Problems in nanobody design against Campylobacter Cas2

The target is the CRISPR-associated endoribonuclease Cas2 from Campylobacter. Every structure and every binding outcome here comes from a computer prediction; nothing has been measured in the laboratory.

Target, Cas2: MRYLICYDIENSKNRTKLFERLKDFGLLAVQKSVFYGELSRADKLAIKELLSKYCAKSDKAIIASVNLDFNDTLGYTKECFESKIYEII
Starting nanobody, numbered sequentially along the chain: DVQLQESGGGSVQAGGSLTLSCTASGLEVHKAAMGWYRQAPGKERELIATIIRRGIIVYKDSVQGRFIITRDNTGDNTKSTVTLQMNRLKPEDTAVYYCNTVDEDTDEETWGQGTRVTVSS

Here is the predicted structure of the unmutated complex.
Amino acid sequence: MRYLICYDIENSKNRTKLFERLKDFGLLAVQKSVFYGELSRADKLAIKELLSKYCAKSDKAIIASVNLDFNDTLGYTKECFESKIYEII
Amino acid sequence: DVQLQESGGGSVQAGGSLTLSCTASGLEVHKAAMGWYRQAPGKERELIATIIRRGIIVYKDSVQGRFIITRDNTGDNTKSTVTLQMNRLKPEDTAVYYCNTVDEDTDEETWGQGTRVTVSS
């Protein structure tokens, strides 16, 4: 199942730690604070726990299942989405 | 078919330690997430610790630093043992603890039968 993971974290140390942890799941960092890729049920639950850890009370995050059409994107190449990490579209 | 064998558990005074063990067989160890969940009476089952296929370890924040999950796949690509060392136990850790496996390619999930942990003050 494909997901977007988006977060708005004020503390730069926590934002950096979360970024590094999310890269370990093999997700593609498609924008600042936006990851995209395929996640198992186990991955999703683990990421929910990481978000809970690194988000302070005022921070926000979304995990959304998505069906992205590459033709609806701007500024990306198909090669960007063909990495080992994901078939994003 | 994945088969799970759980052991450990029991009763302990606050501040004590317990070790839970779970051996899974009939799985592809490279594709499997393994971990522990717990459920206290009247509450939903919650993730405690998991090891994802890439070796990523994630803990529930309230047990981070107290609980240690380890995994041993030695000698058999179809068997894996996860161990949860629970230190500095608190009464709020009282629950039934369940071993869980997920095949990360198929999302096929297997649960253990549960192991009771009781922490008295």

1. Problem: The first design carries the mutation A33D, which swaps a small nonpolar residue in CDR1 of the binder for a negatively charged one. Is an acid welcome here?
Solution: No. A33D is predicted to weaken binding severely, so the starting nanobody remains the incumbent. A33 makes only a marginal contact with A42 of the target, and with D33 the model no longer places the binder confidently. A likely reason is that a charged group is poorly matched to a nonpolar alanine.

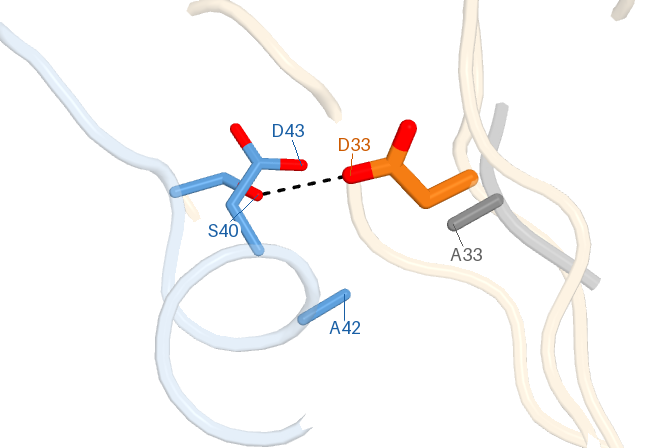
A33D in close-up, with the old side chain in gray, the new one in orange and target residues S40, A42 and D43 in blue. In every panel, a dashed line is a polar contact in that particular model; some don't hold up in repeat predictions, and the text doesn't count them.

2. Problem: V102 sits in CDR3. The mutation V102I keeps the side chain nonpolar and branched but makes it slightly larger. Does the extra bulk help or hinder?
Solution: V102I is favored by the calculation, and the design becomes the incumbent. Both side chains rest against A42 in a target helix. The larger one probably buries a little more nonpolar surface there. Elsewhere, the binder's E104 loses its packing against S40, evidently at no great cost.

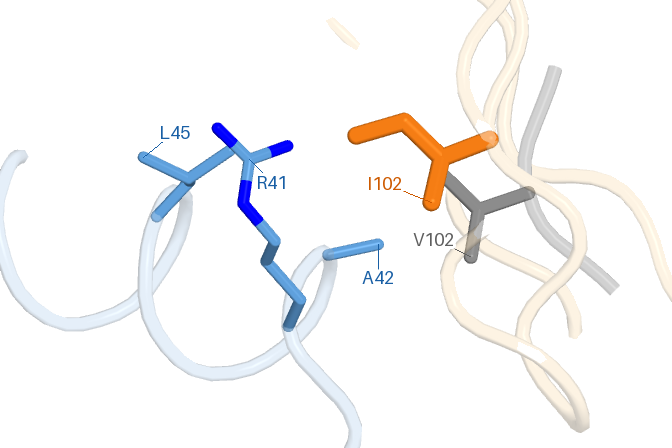
V102I in close-up, with target residues R41, A42 and L45.

3. Problem: Two neighbors in CDR2 change together in V58A/Y59K. One nonpolar side chain shrinks, and an aromatic one becomes a flexible positive charge. Can the loop absorb both?
Solution: This design is expected to be a far weaker binder, and the incumbent stays. V58 lies against A46, E49 and L50 of the target, while Y59 only grazes E49. With both changed, the confident pose disappears. Alanine offers less nonpolar surface than valine, which may contribute, but the pair does not show which mutation does the damage.

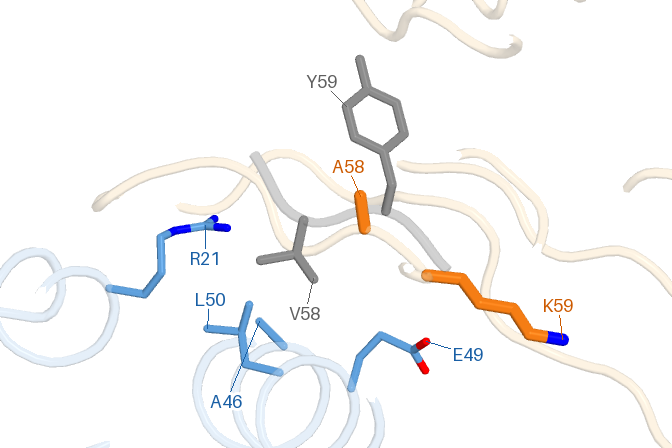
V58A/Y59K laid onto the earlier design's pose, with target residues R21, A46, E49 and L50.

4. Problem: At position 107 in CDR3, D107N removes a negative charge while keeping nearly the same size and shape. Does the charge matter?
Solution: Apparently not: the mutation is predicted to be harmless, with binding about unchanged. The incumbent is kept, aspartate included. Either side chain hydrogen-bonds to the backbone of R41 and rests against that residue. Asparagine is polar and similar in size, which probably explains the tie.

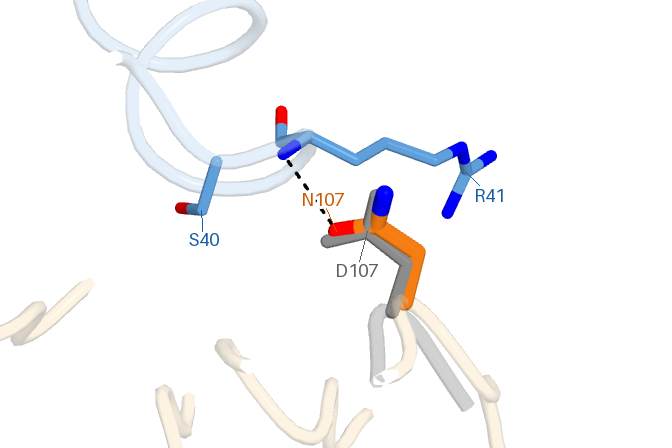
D107N in close-up, with target residues S40 and R41.

5. Problem: I56L/D107W combines a subtle change in CDR2, one nonpolar shape for another, with a drastic one in CDR3, a small acid for a large aromatic. What does the pair do?
Solution: It is predicted to be very harmful, and the incumbent stands. I56 had been resting against D24 and F25, and D107 had been holding the backbone of R41. Neither contact can be read in the new design, because its pose is not confident. The bulk of tryptophan is one suspect, but this design alone cannot separate the two mutations.

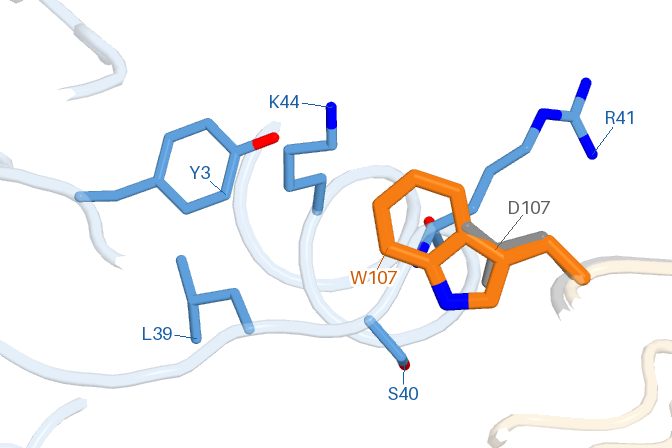
D107W from this design laid onto the earlier pose, with target residues Y3, L39, S40, R41 and K44.

6. Problem: I52D/I102V places an acid in CDR2 where a nonpolar side chain had been, and returns position 102 to valine. Can a charge serve at position 52?
Solution: The calculation disfavors this design, and the incumbent is unchanged. I52 had lain against F25 and A42; D52 instead sits beside D43, another negative charge, and repulsion between them is a plausible cost. V102 still touches A42. The binder's R54 gains a salt bridge with D43 and a hydrogen bond to the backbone of F25, yet these do not rescue the pair. The share owed to each mutation is unresolved.

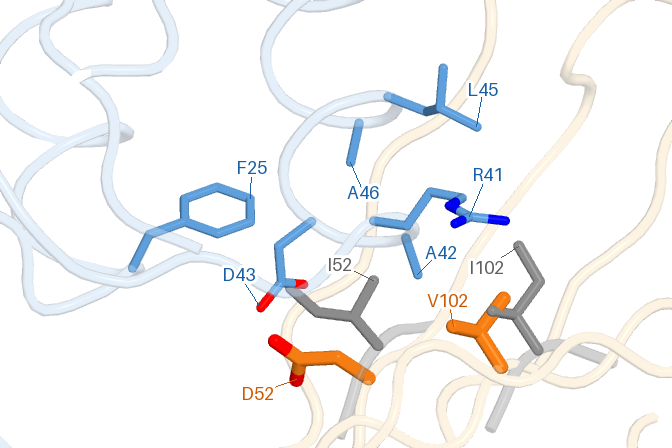
I52D/I102V in close-up, with target residues F25, R41, A42, D43, L45 and A46.

7. Problem: I57W/D107Q enlarges a CDR2 side chain to an aromatic ring and, in CDR3, replaces an acid with a longer, neutral polar residue. How much change is tolerated?
Solution: Not this much: binding is predicted to be far weaker, and the incumbent remains. I57 contributes a hydrogen bond from its own backbone to R21, and D107 uses its side chain to hold the backbone of R41. The model finds no confident pose in which to follow either one. The added size at 57 may disturb the loop, though the two mutations are not separated here.

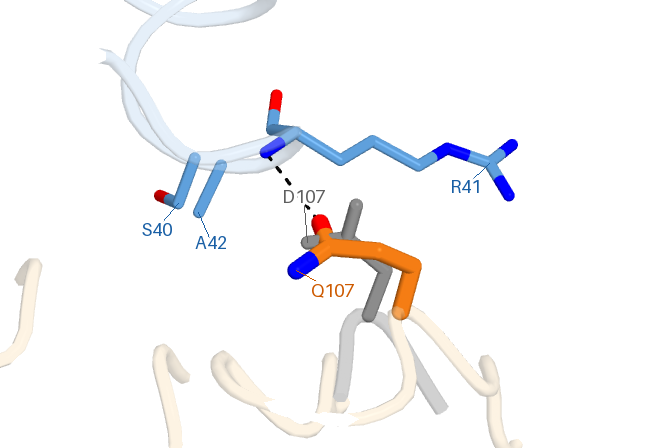
D107Q from this design in close-up, with target residues S40, R41 and A42.

8. Problem: D107W now appears by itself. Is tryptophan at this CDR3 position acceptable without a companion mutation?
Solution: It is not; D107W alone is expected to make a much weaker binder, and the incumbent holds. The original side chain's hydrogen bond to the backbone of R41 has no confident replacement. Tryptophan is far larger and cannot mimic a small acid, a probable reason for the loss. This mutation is therefore enough to account for a collapse like that of I56L/D107W, which leaves I56L unjudged.

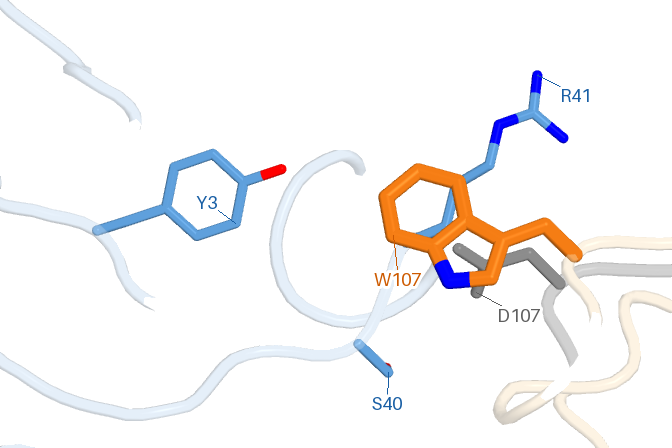
D107W in close-up, with target residues Y3, S40 and R41.

9. Problem: E109P, in CDR3, trades a flexible acid for a rigid, uncharged residue. What is the charge worth?
Solution: Something, it seems, since the mutation is predicted to weaken binding and is not carried forward. E109 forms a salt bridge with R41, whereas P109 scarcely reaches it. Proline has no charge to pair with arginine, the simplest explanation. A new contact between the binder's L47 and E49 of the target does not make up the difference.

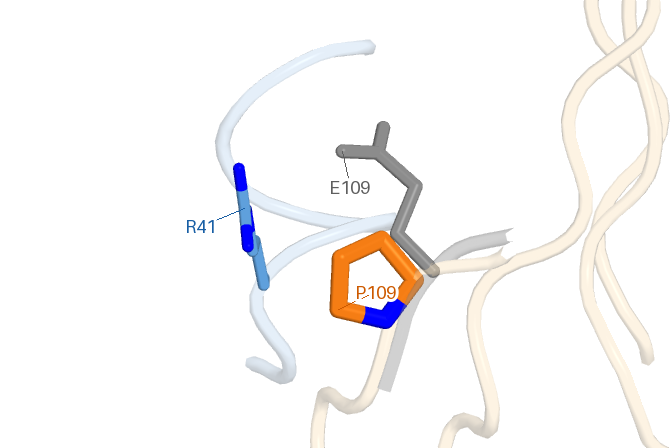
E109P in close-up, with target residue R41.

10. Problem: Y59F/D107Q removes a hydroxyl group from an aromatic residue in CDR2 and lengthens the polar side chain at 107 while neutralizing it. Are these small steps safe?
Solution: Together they are predicted to be harmful, so the incumbent survives. Position 59 only brushes E49 before and after. Q107 still hydrogen-bonds to the backbone of R41 but now leans on S40 rather than R41. Glutamine's extra length may fit less well, though Y59F could share the blame. Because this design keeps a readable pose with Q107, suspicion for the collapse of I57W/D107Q shifts toward I57W, without proving it.

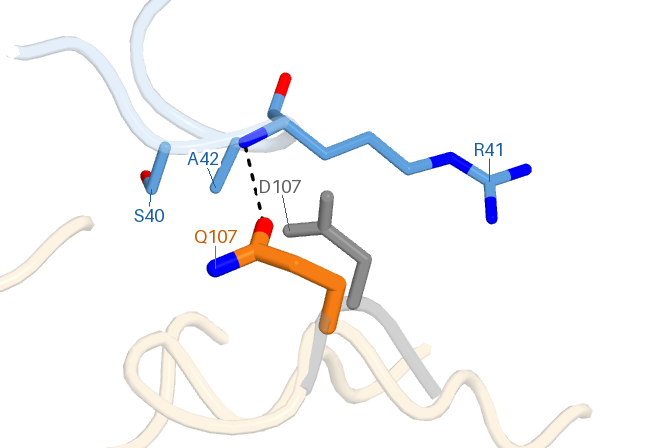
D107Q from this design in close-up, with target residues S40, R41 and A42.

11. Problem: In CDR2, I56V trims a nonpolar side chain slightly. Does losing bulk cost contact?
Solution: The shorter side chain is expected to give a stronger binder, and this design is the new incumbent. V56 still rests against D24 and F25, as I56 did. Around it, R54 gains a hydrogen bond to the backbone of F25, and E104 again touches S40. A slightly smaller residue may simply ease the fit.

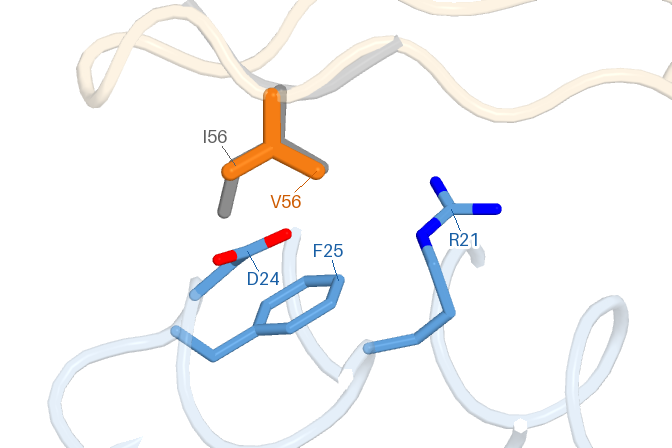
I56V in close-up, with target residues R21, D24 and F25.

12. Problem: Y59S replaces a large aromatic residue in CDR2 with a tiny polar one. Is the ring needed?
Solution: Its loss is predicted to weaken binding, and the incumbent stays in place. Yet both tyrosine and serine make only slight contact with E49, so the contacts do not explain the result.

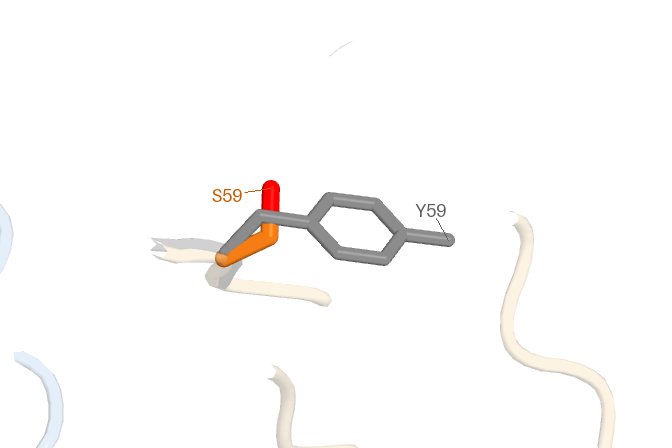
Y59S in close-up, where no target residue is close enough to be drawn.

13. Problem: I102L/D107Y makes two CDR3 changes: a nonpolar residue with a different branching pattern, and a bulky aromatic in place of an acid. Does the loop still work?
Solution: Binding is predicted to drop sharply, leaving the incumbent untouched. I102's contact with A42 and D107's hold on the backbone of R41 both vanish from view, as no confident pose remains. Tyrosine's size is a reasonable suspect, given how tryptophan fares at 107, but I102L was never tried alone.

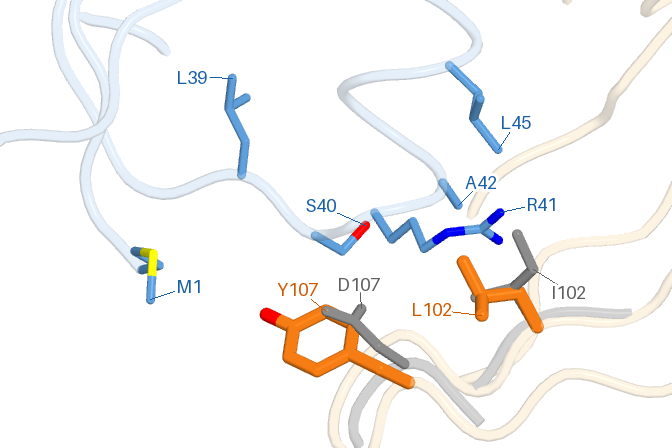
I102L/D107Y laid onto the earlier design's pose, with target residues M1, L39, S40, R41, A42 and L45.

14. Problem: I52P/I57V puts a rigid proline into CDR2 and trims a second nonpolar residue in the same loop. Will the loop keep its shape?
Solution: The calculation strongly disfavors the pair, and the incumbent is retained. I52 had rested against F25, and the backbone of I57 had hydrogen-bonded to R21; neither can be traced confidently now. Proline restricts the backbone, which could upset the loop, but the two effects are not isolated.

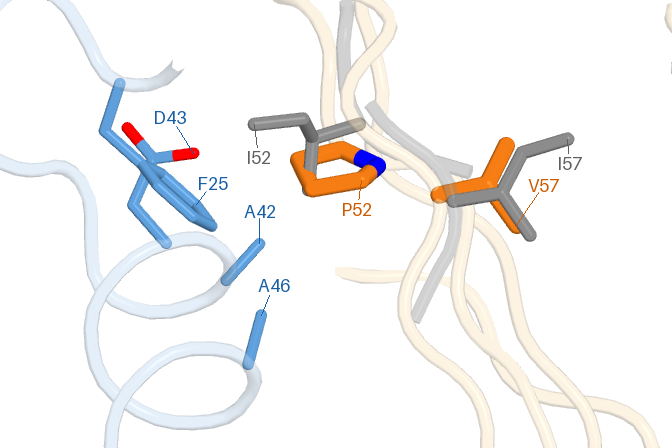
I52P/I57V in close-up, with target residues F25, A42, D43 and A46.

15. Problem: D107N returns, this time on a background containing I102 and V56. Does the neutral side chain behave differently now?
Solution: Again the predicted effect is neutral, and the incumbent keeps D107. N107 preserves the side chain's hydrogen bond to the backbone of R41 and the packing against that residue. It also adds a hydrogen bond from its own backbone to R41, with no visible gain in predicted binding. Similar size and polarity again offer the likeliest explanation.

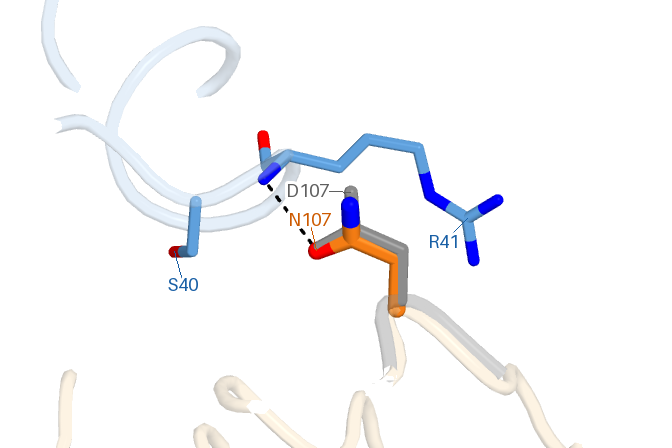
D107N in the newer background, with target residues S40 and R41.

16. Problem: Y59I swaps the CDR2 aromatic for a branched, nonpolar side chain. Can greasy bulk stand in for a ring?
Solution: It falls short: the design is expected to be a weaker binder, and the incumbent remains. As with serine, the slight contact with E49 looks the same before and after, so the interface gives no clear reason.

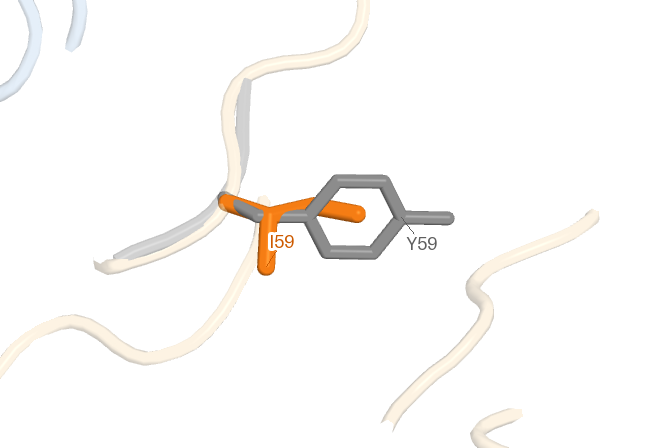
Y59I in close-up, where no target residue is close enough to be drawn.

17. Problem: I102P/D107N joins a rigid proline to the asparagine already seen at 107. How does CDR3 respond?
Solution: Badly, with a large predicted loss of binding; the incumbent carries on. P102 still touches A42 and gains a backbone hydrogen bond to R41, but N107 loses its steady contact with the target, and E104 leaves A42. Since D107N alone is harmless, I102P is the likelier culprit, perhaps because proline stiffens the loop.

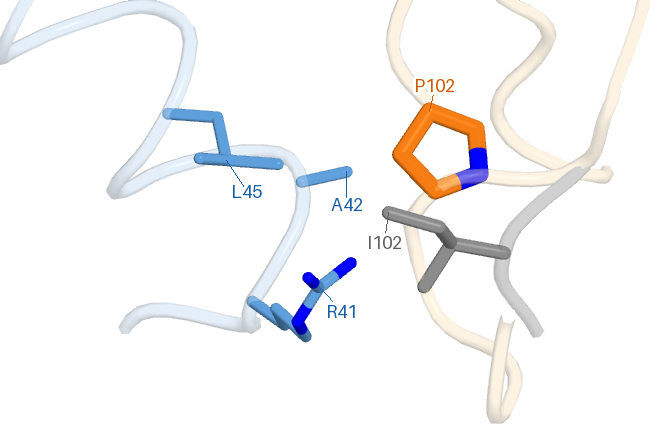
I102P from this design in close-up, with target residues R41, A42 and L45.

18. Problem: I52V/E104N trims a nonpolar side chain in CDR2 and neutralizes an acid in CDR3. Is that a fair exchange?
Solution: Yes, the pair is predicted to strengthen binding, and it replaces the incumbent. V52 touches both F25 and A42. N104 gives up E104's hydrogen bond to S40, but also its closeness to the like-charged D43. Meanwhile R53 forms a salt bridge with D43. Relief of repulsion may help, though the gain cannot be assigned to either mutation alone.

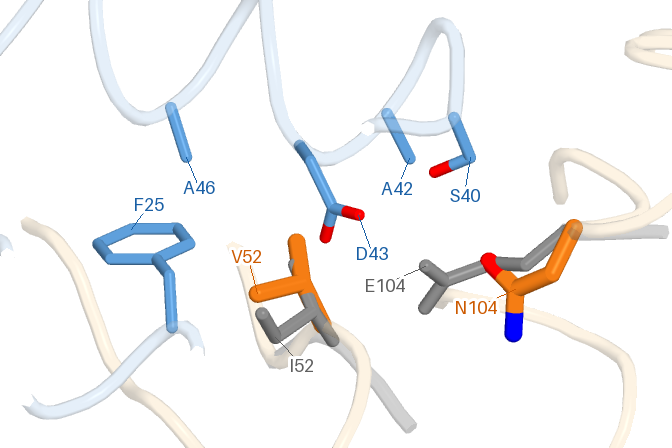
I52V/E104N in close-up, with target residues F25, S40, A42, D43 and A46.

The last incumbent is the overall best, with a large predicted improvement over the start. It carries I52V, I56V, V102I and E104N.

Final nanobody: DVQLQESGGGSVQAGGSLTLSCTASGLEVHKAAMGWYRQAPGKERELIATIVRRGVIVYKDSVQGRFIITRDNTGDNTKSTVTLQMNRLKPEDTAVYYCNTIDNDTDEETWGQGTRVTVSS

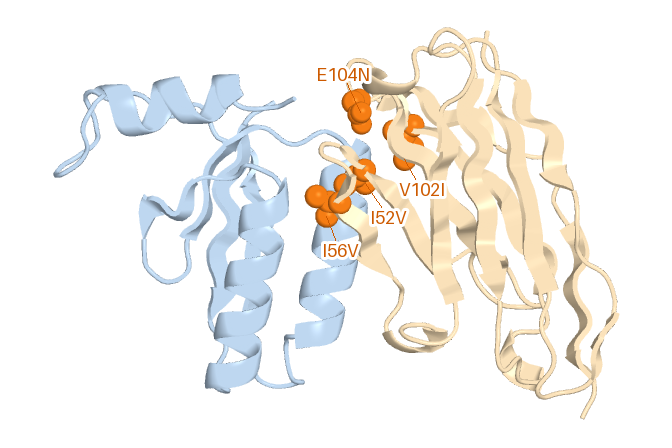
The whole final complex, with the target in pale blue, the binder in pale orange and the side chains that differ from the start as orange spheres.

What does this target want from a binder? The predictions favor compact nonpolar side chains in CDR2 facing F25, A42, A46 and L50: valine at 56, valine at 58, and valine at 52, the last judged only alongside E104N. At 102, isoleucine outperforms valine against A42; leucine and proline appear only in failing pairs. Position 57 supplies a backbone hydrogen bond to R21, and both designs that alter it collapse, though each carries a second mutation.

Charge works where it has a partner. E109 pairs with R41, R53 with D43, and D61 with K53. Position 107 wants a small polar side chain that reaches the backbone of R41: aspartate and asparagine serve equally, tryptophan fails alone, and glutamine and tyrosine appear only in losing pairs. Tyrosine is the best residue tried at 59, for reasons the contacts do not reveal.

The predictions advise against an acid at 33, and they caution against one at 52, near D43. They also give reason to be wary of proline in the binding loops and of large aromatics at 107.